# Side-chain changes in a minibinder against a Cryptococcaceae TUDOR domain protein

The starting design was a 66-residue minibinder whose two helices lay against the hypervirulence associated protein TUDOR domain-containing protein of Cryptococcaceae, mostly along its loops. All structures and changes in binding described here came from computer predictions, not experiments.

Target sequence: MSAPNKPLQLDPSQIYLQVSHSVSQPPPNPITKTGHQLRYVGQVGELEGEGVWQVIRPDGQVVKRGEEDWTKGEKSVVEEVKKLQGVKGVKVMPEVKQRPKRSEF

Starting binder sequence: SEEEEILRELMENIRIYDRLVRMFRAARRQGKSSKEIERLKALLRRYFWYIHIYEYRYRKALRNRQ

This is the structural model for those sequences.
Amino acid sequence: MSAPNKPLQLDPSQIYLQVSHSVSQPPPNPITKTGHQLRYVGQVGELEGEGVWQVIRPDGQVVKRGEEDWTKGEKSVVEEVKKLQGVKGVKVMPEVKQRPKRSEF
Amino acid sequence: SEEEEILRELMENIRIYDRLVRMFRAARRQGKSSKEIERLKALLRRYFWYIHIYEYRYRKALRNRQ
């Protein structure tokens, strides 16, 4: 387990990637050809080799859902991350539809 | 109330996630197929994300009660 001094807190209005990697350590924070930076935020719960990465715009601002920058750049960023050394898979963390009730499982 | 509904959903997602962790660990010990392991991983990723969404919504609902 890493040595986090602060709990992982995600903001669903922001764009995060779930990145599967073949090494125990996450790769260095990459910068895409479009200038987007990916910032490692933490592990997906108990899943070693599954990381959560925040997406940063070229101007240094955090990418939020619905922004034109992300709408236009998403596919390119995802494809570039998939090509990084040690990366096995990439998925954009989805927008969750509103549900009136979800207690029936 | 809104915050009570959100909290109930959050707790349900946590219960499901905890059960999935136990299933995942057992499946690994038992040498289950990679297909079965990947399905459990997909479910763990999904409920991990739901927990964070509902935690955020709960915090927001508590702030908005004022």

The binder's second helix supplied most of the interface. F48 and W49 rested on a largely hydrophobic target surface including L8, L10, V44, V52, M93 and P94, while H52, I53, Y56 and R59 followed the target's L8 to P12 loop. On the first helix, Y17, V21, F24 and R25 met target E46 and L47. Each mutant was compared with the current lead, initially this design.

## L to A at position 44, W to L at position 49

Predicted affinity fell sharply, and the mutant could not be placed reliably on the target. In the second helix, L44 had covered target L47, while W49 had spanned target L10, Y16, M93 and P94 and hydrogen-bonded to the P94 backbone. Shrinking both may have removed too much hydrophobic contact, but neither could be singled out.

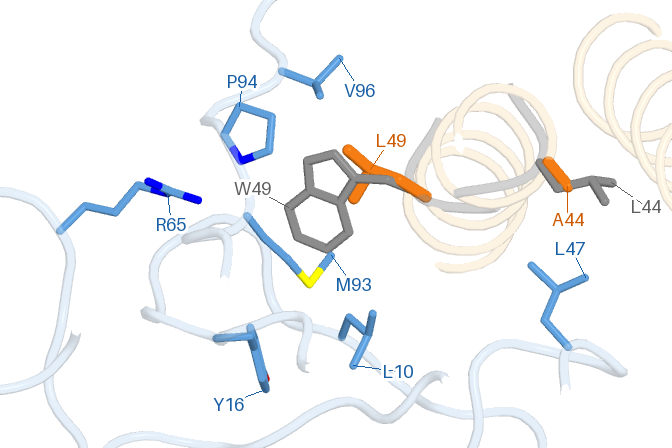
W to L at position 49 and L to A at position 44 near target L47, M93 and P94, with old side chains gray, new ones orange and target residues blue. Dashes in these pictures mark polar contacts in a single prediction; the discussion ignores those that don't recur across predictions.

## Y to T at position 50, Y to R at position 56

This pair was predicted to impair binding severely, leaving no dependable arrangement of the complex. Y50 had leaned on target V96, and Y56 on target D11 and P12. Threonine is short and a poor helix former, one possible cause, although the mutations were not separated.

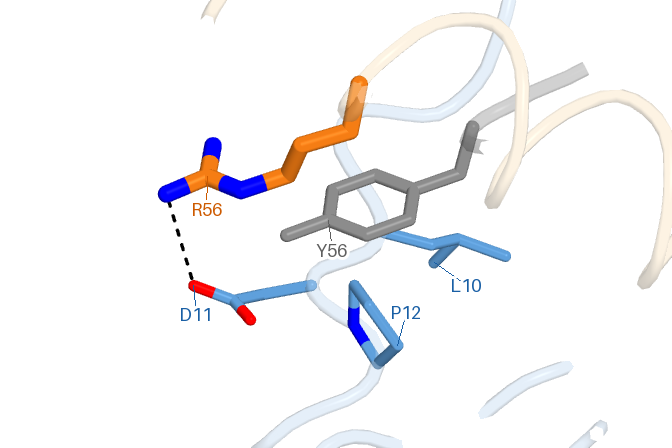
Y to R at position 56, with target L10, D11 and P12.

## E to D at position 12, R to K at position 25

The ranking was essentially unchanged. In the first helix, E12 had only grazed target R102, whereas D12 formed a salt bridge with target R99. K25 lost the arginine's bridge to target E46. The gain and loss may have cancelled, and neither mutation was kept.

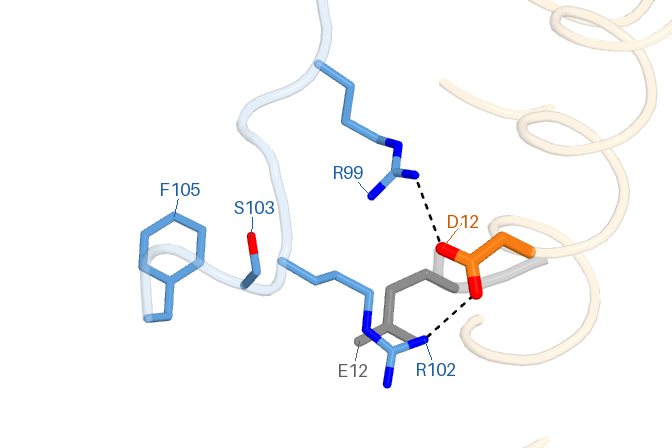
E to D at position 12, with target R99, R102 and F105.

## E to G at position 5, K to P at position 41, Y to Q at position 47, R to Y at position 57

The modelled interface deteriorated drastically, with no credible placement remaining. K41 had lain against target L47, Y47 and R57 had merely brushed the target, and E5 had no persistent contact. Glycine loosens helices and proline interrupts their backbone hydrogen bonding, so damage to the binder's fold was plausible.

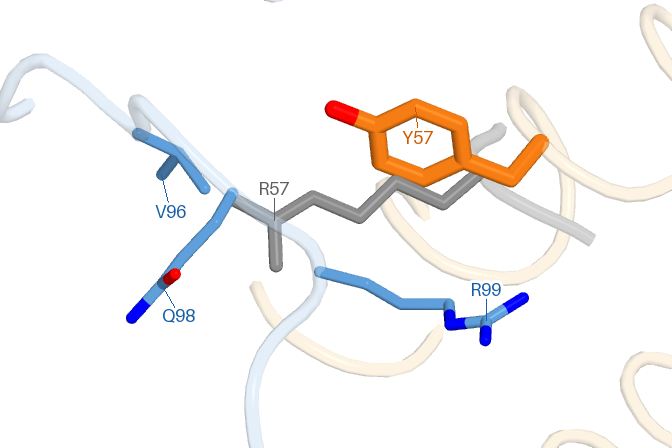
R to Y at position 57, with target V96, Q98 and R99.

## F to W at position 24, H to A at position 52

These mutations were predicted to stabilize the complex, and the mutant became the current lead. F24 had touched target L47, and the broader W24 ring covered target E46 as well. A52 kept the histidine's contact with target L10 but gave up L8, while binder K41 gained a salt bridge to target E50. Wider aromatic coverage, less crowding beside L10, or both could have helped.

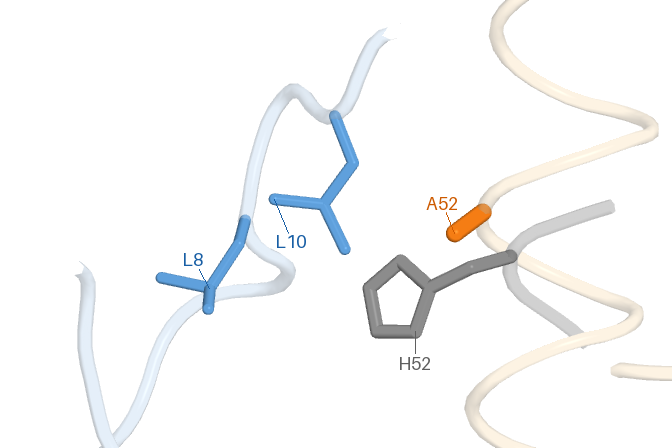
H to A at position 52, with target L8 and L10.

## I to V at position 53, R to F at position 57

The mutant ranked worse and was set aside. V53 retained the isoleucine's contacts with target P12 and V96 and added P100. F57 lay against target V96, Q98 and R99 but could not replace the arginine's hydrogen bonds to the backbone of target V96 and K97. Binder N13 also lost its hydrogen bond to target R99. These polar losses may have outweighed the added packing.

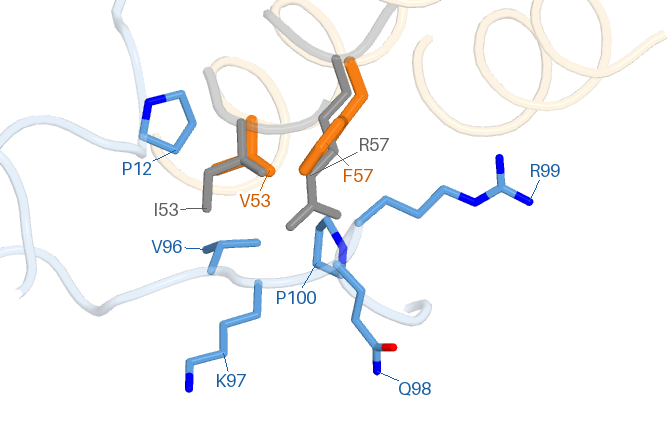
I to V at position 53 and R to F at position 57, with target P12, V96, K97 and R99.

## R to I at position 25, R to V at position 59

Predicted affinity fell. In the current lead R25 only skimmed target E46, and I25 made no lasting contact. V59, like the arginine, rested on target Q9. With other contacts both gained and lost, the interface offered no clear explanation, though β-branched residues generally suit helices less well than arginine.

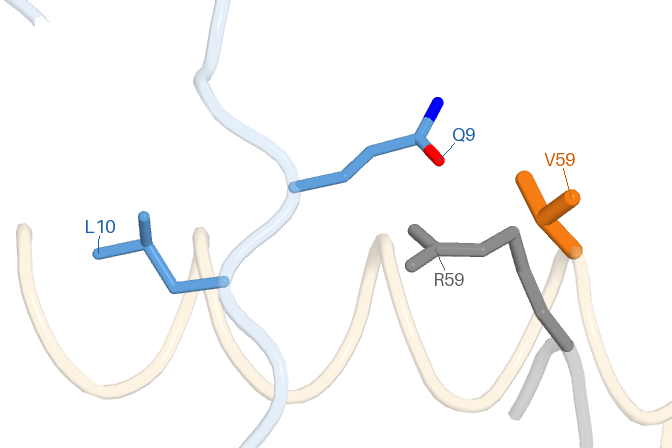
R to V at position 59, with target Q9 and L10.

## Y to N at position 17, E to D at position 55

This pair left predicted binding about level and was not retained. N17 lost the tyrosine's hydrogen bonds to target E46, while D55, like the glutamate, stayed at the fringe of target P7, L8 and Q9. Binder F48 gained contact with target L10 and M93. The Y17 bonds thus appeared dispensable here.

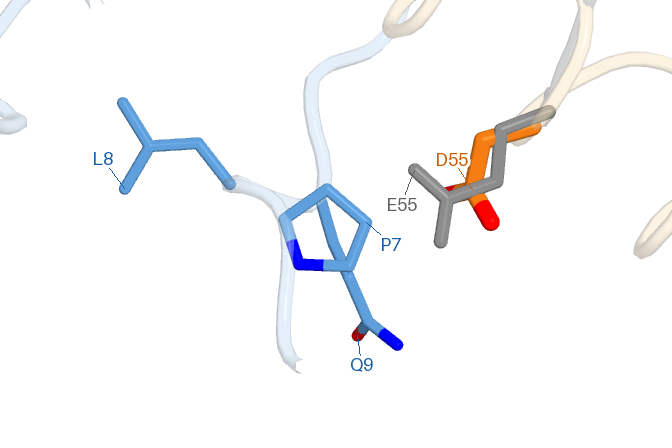
E to D at position 55, with target P7, L8 and Q9.

## W to L at position 24, E to G at position 55

The changes were predicted to destabilize the complex. Where W24 had covered target E46 and L47, L24 scarcely reached L47, and binder K41 lost its bridge to target E50. G55 only grazed target Q9 and may have loosened the second helix. The result was consistent with a preference for a large ring at position 24, without isolating it.

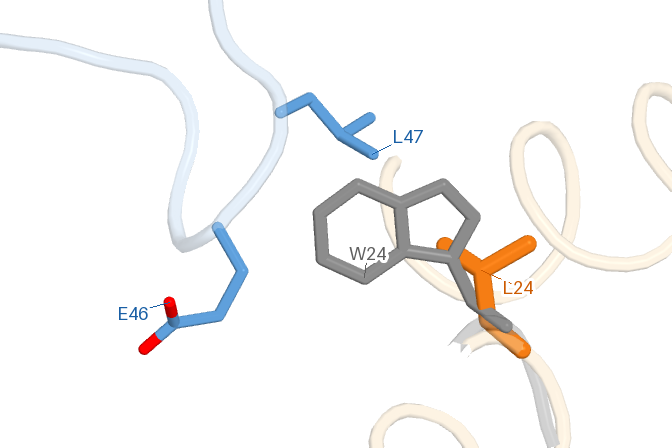
W to L at position 24, with target E46 and L47.

## I to M at position 14, W to L at position 49, I to V at position 53, E to A at position 55

Predicted affinity rose, and all four mutations entered the current lead. L49 gave up the tryptophan's hydrogen bond and its contacts with target L10, P12 and Y16, settling on target M93, P94 and V96. V53 still met target P12 and V96, A55 now rested on target P7, and M14 newly brushed target N5.

Binder A52 also gained a backbone-to-backbone hydrogen bond with target L10, suggesting that smaller side chains let the helix sit closer. Both L49 and V53 had appeared in poorer mutants, so those losses probably reflected their partner mutations or context.

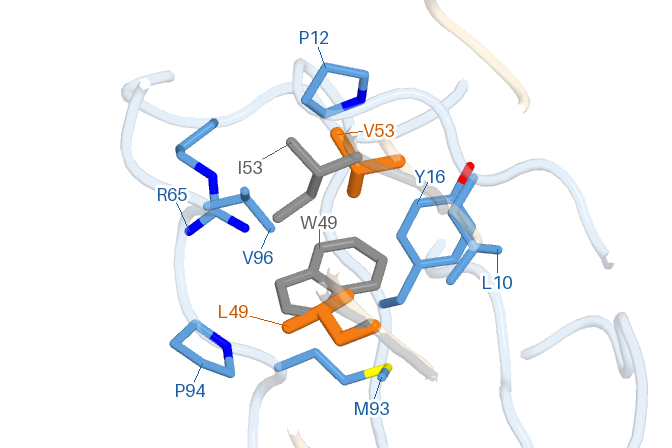
W to L at position 49 and I to V at position 53, with target P12, M93, P94 and V96.

## Y to M at position 54, Y to R at position 56

The modelled interface held steady, so the current lead remained. Neither residue at position 54 engaged the target consistently. Y56 had lain along target Q9 to P12 and hydrogen-bonded to D11, whereas R56 touched L10 and formed a salt bridge with D11, perhaps compensating for lost packing. This tolerance cast suspicion on threonine at position 50 in the earlier pairing, although the background differed.

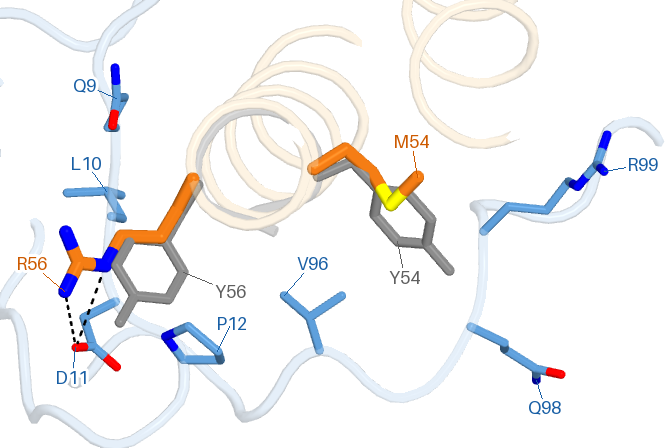
Y to R at position 56 and Y to M at position 54, with target Q9 to P12 and V96.

## L to M at position 49, A to N at position 55

The modelled interface deteriorated. M49 kept only target M93 of the leucine's three partners. N55 exchanged contact with target P7 for contact with Q9 and a hydrogen bond to the L8 backbone. Binder F48 and I51 also lost target M93 and P7, respectively, so the new bond seemingly did not repay the lost hydrophobic packing.

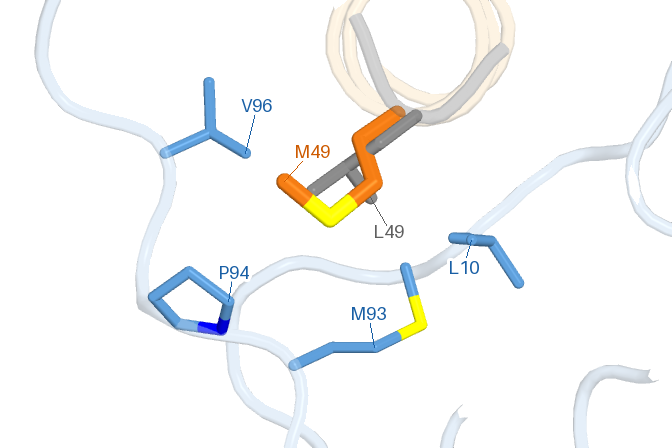
L to M at position 49, with target M93, P94 and V96.

## L to V at position 44, R to K at position 46, F to H at position 48, Y to L at position 56

This mutant ranked far worse. H48 kept target L8 and V44 and hydrogen-bonded to the G45 backbone, but lost the phenylalanine's contacts with target V52 and M93. V44 of the binder still met target L47, K46 lost a marginal contact with target K101, and L56 lost target L10, P12 and the D11 hydrogen bond. A polar ring in the hydrophobic patch was a likely, though unisolated, cause.

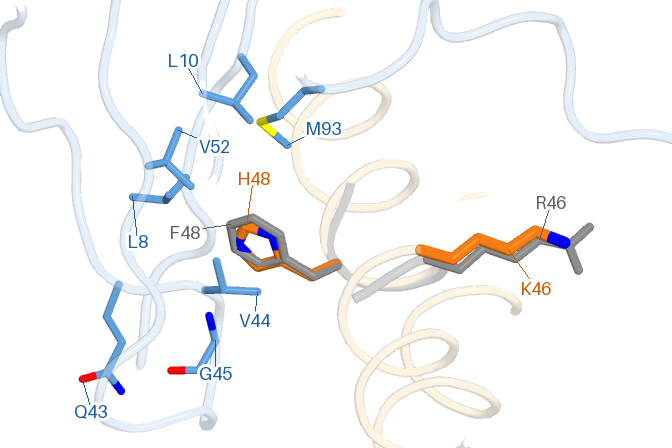
F to H at position 48 and R to K at position 46, with target L8, V44, V52 and M93.

## R to S at position 19, Y to I at position 47, I to V at position 51, Y to D at position 56

Predicted affinity barely moved, and none of these was kept. S19 lost the arginine's contact with target F105, which I47 now reached, and V51 preserved contact with target P7. D56 replaced a hydrogen bond to target D11 with a nearby like charge, a repulsion possibly offset by binder K60 forming a salt bridge to D11.

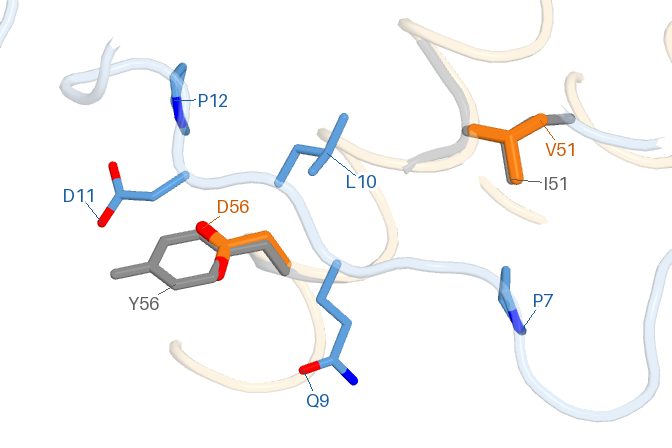
Y to D at position 56 and I to V at position 51, with target P7, Q9, L10 and D11.

## R to E at position 19, Y to L at position 50

The pair was predicted to improve binding and was carried into the current lead. E19 gave up contact with target F105, while L50 kept target V96 and traded P100 for R99. Binder R39, L43 and Y47 gained contacts with target F105, P100 and R99, respectively. Leucine may have made room for this target segment, and the charge reversal may have suited its several basic residues.

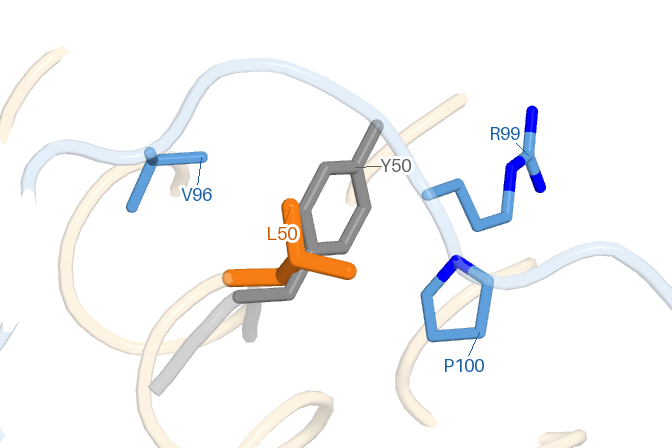
Y to L at position 50, with target V96, R99 and P100.

## L to I at position 20, R to E at position 59

The mutant ranked about the same and was not adopted. I20 maintained the leucine's contact with target F105, and E59 the arginine's contact with target Q9, suggesting that charge at position 59 mattered little.

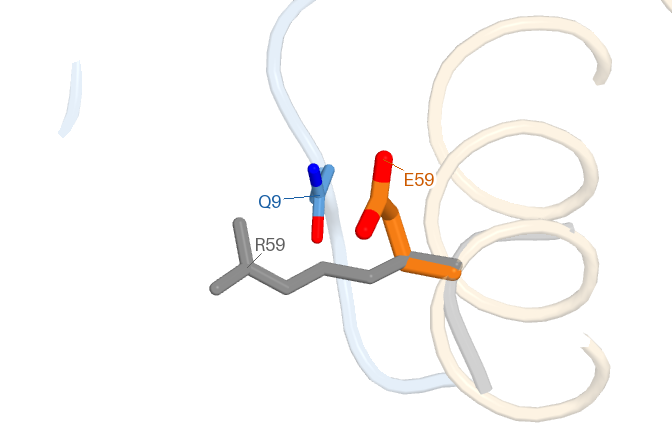
R to E at position 59, with target Q9.

## The final design and the target's preferences

The best design ranked far better than the start and had a confidently predicted interface. It carried M14, E19, W24, L49, L50, A52, V53 and A55.

Final binder sequence: SEEEEILRELMENMRIYDELVRMWRAARRQGKSSKEIERLKALLRRYFLLIAVYAYRYRKALRNRQ

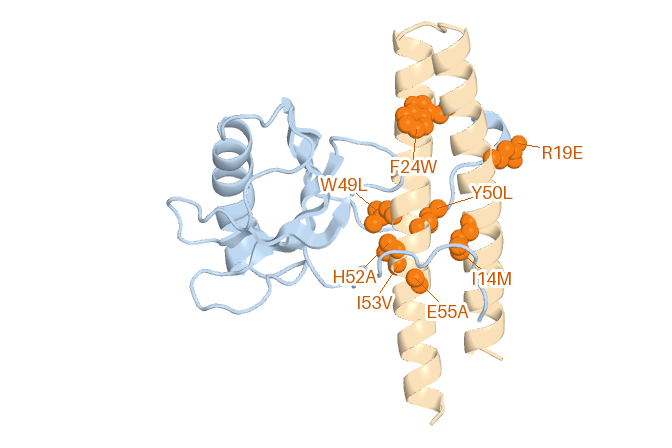
The whole final complex, with the target pale blue, the binder pale orange and side chains differing from the start as orange spheres.

Because mutations came in groups, preferences at single positions remained inferences. The predictions favored a hydrophobic second helix, with F48 against target L8, V44, V52 and M93, and L49, L50 and V53 around target V96. They favored alanine at positions 52 and 55, beside target L10 and P7, and W24 with L44 over target L47.

Around this core, binder R25, K41, R45 and R46 paired with target E46, E50 and E104, while I16, L20, L43 and Y47 gathered around target F105. Positions 56 and 59 tolerated either charge. The predictions argued against a polar ring at position 48, shortening positions 24 or 44, aromatic residues at position 57, and glycine or proline within the helices.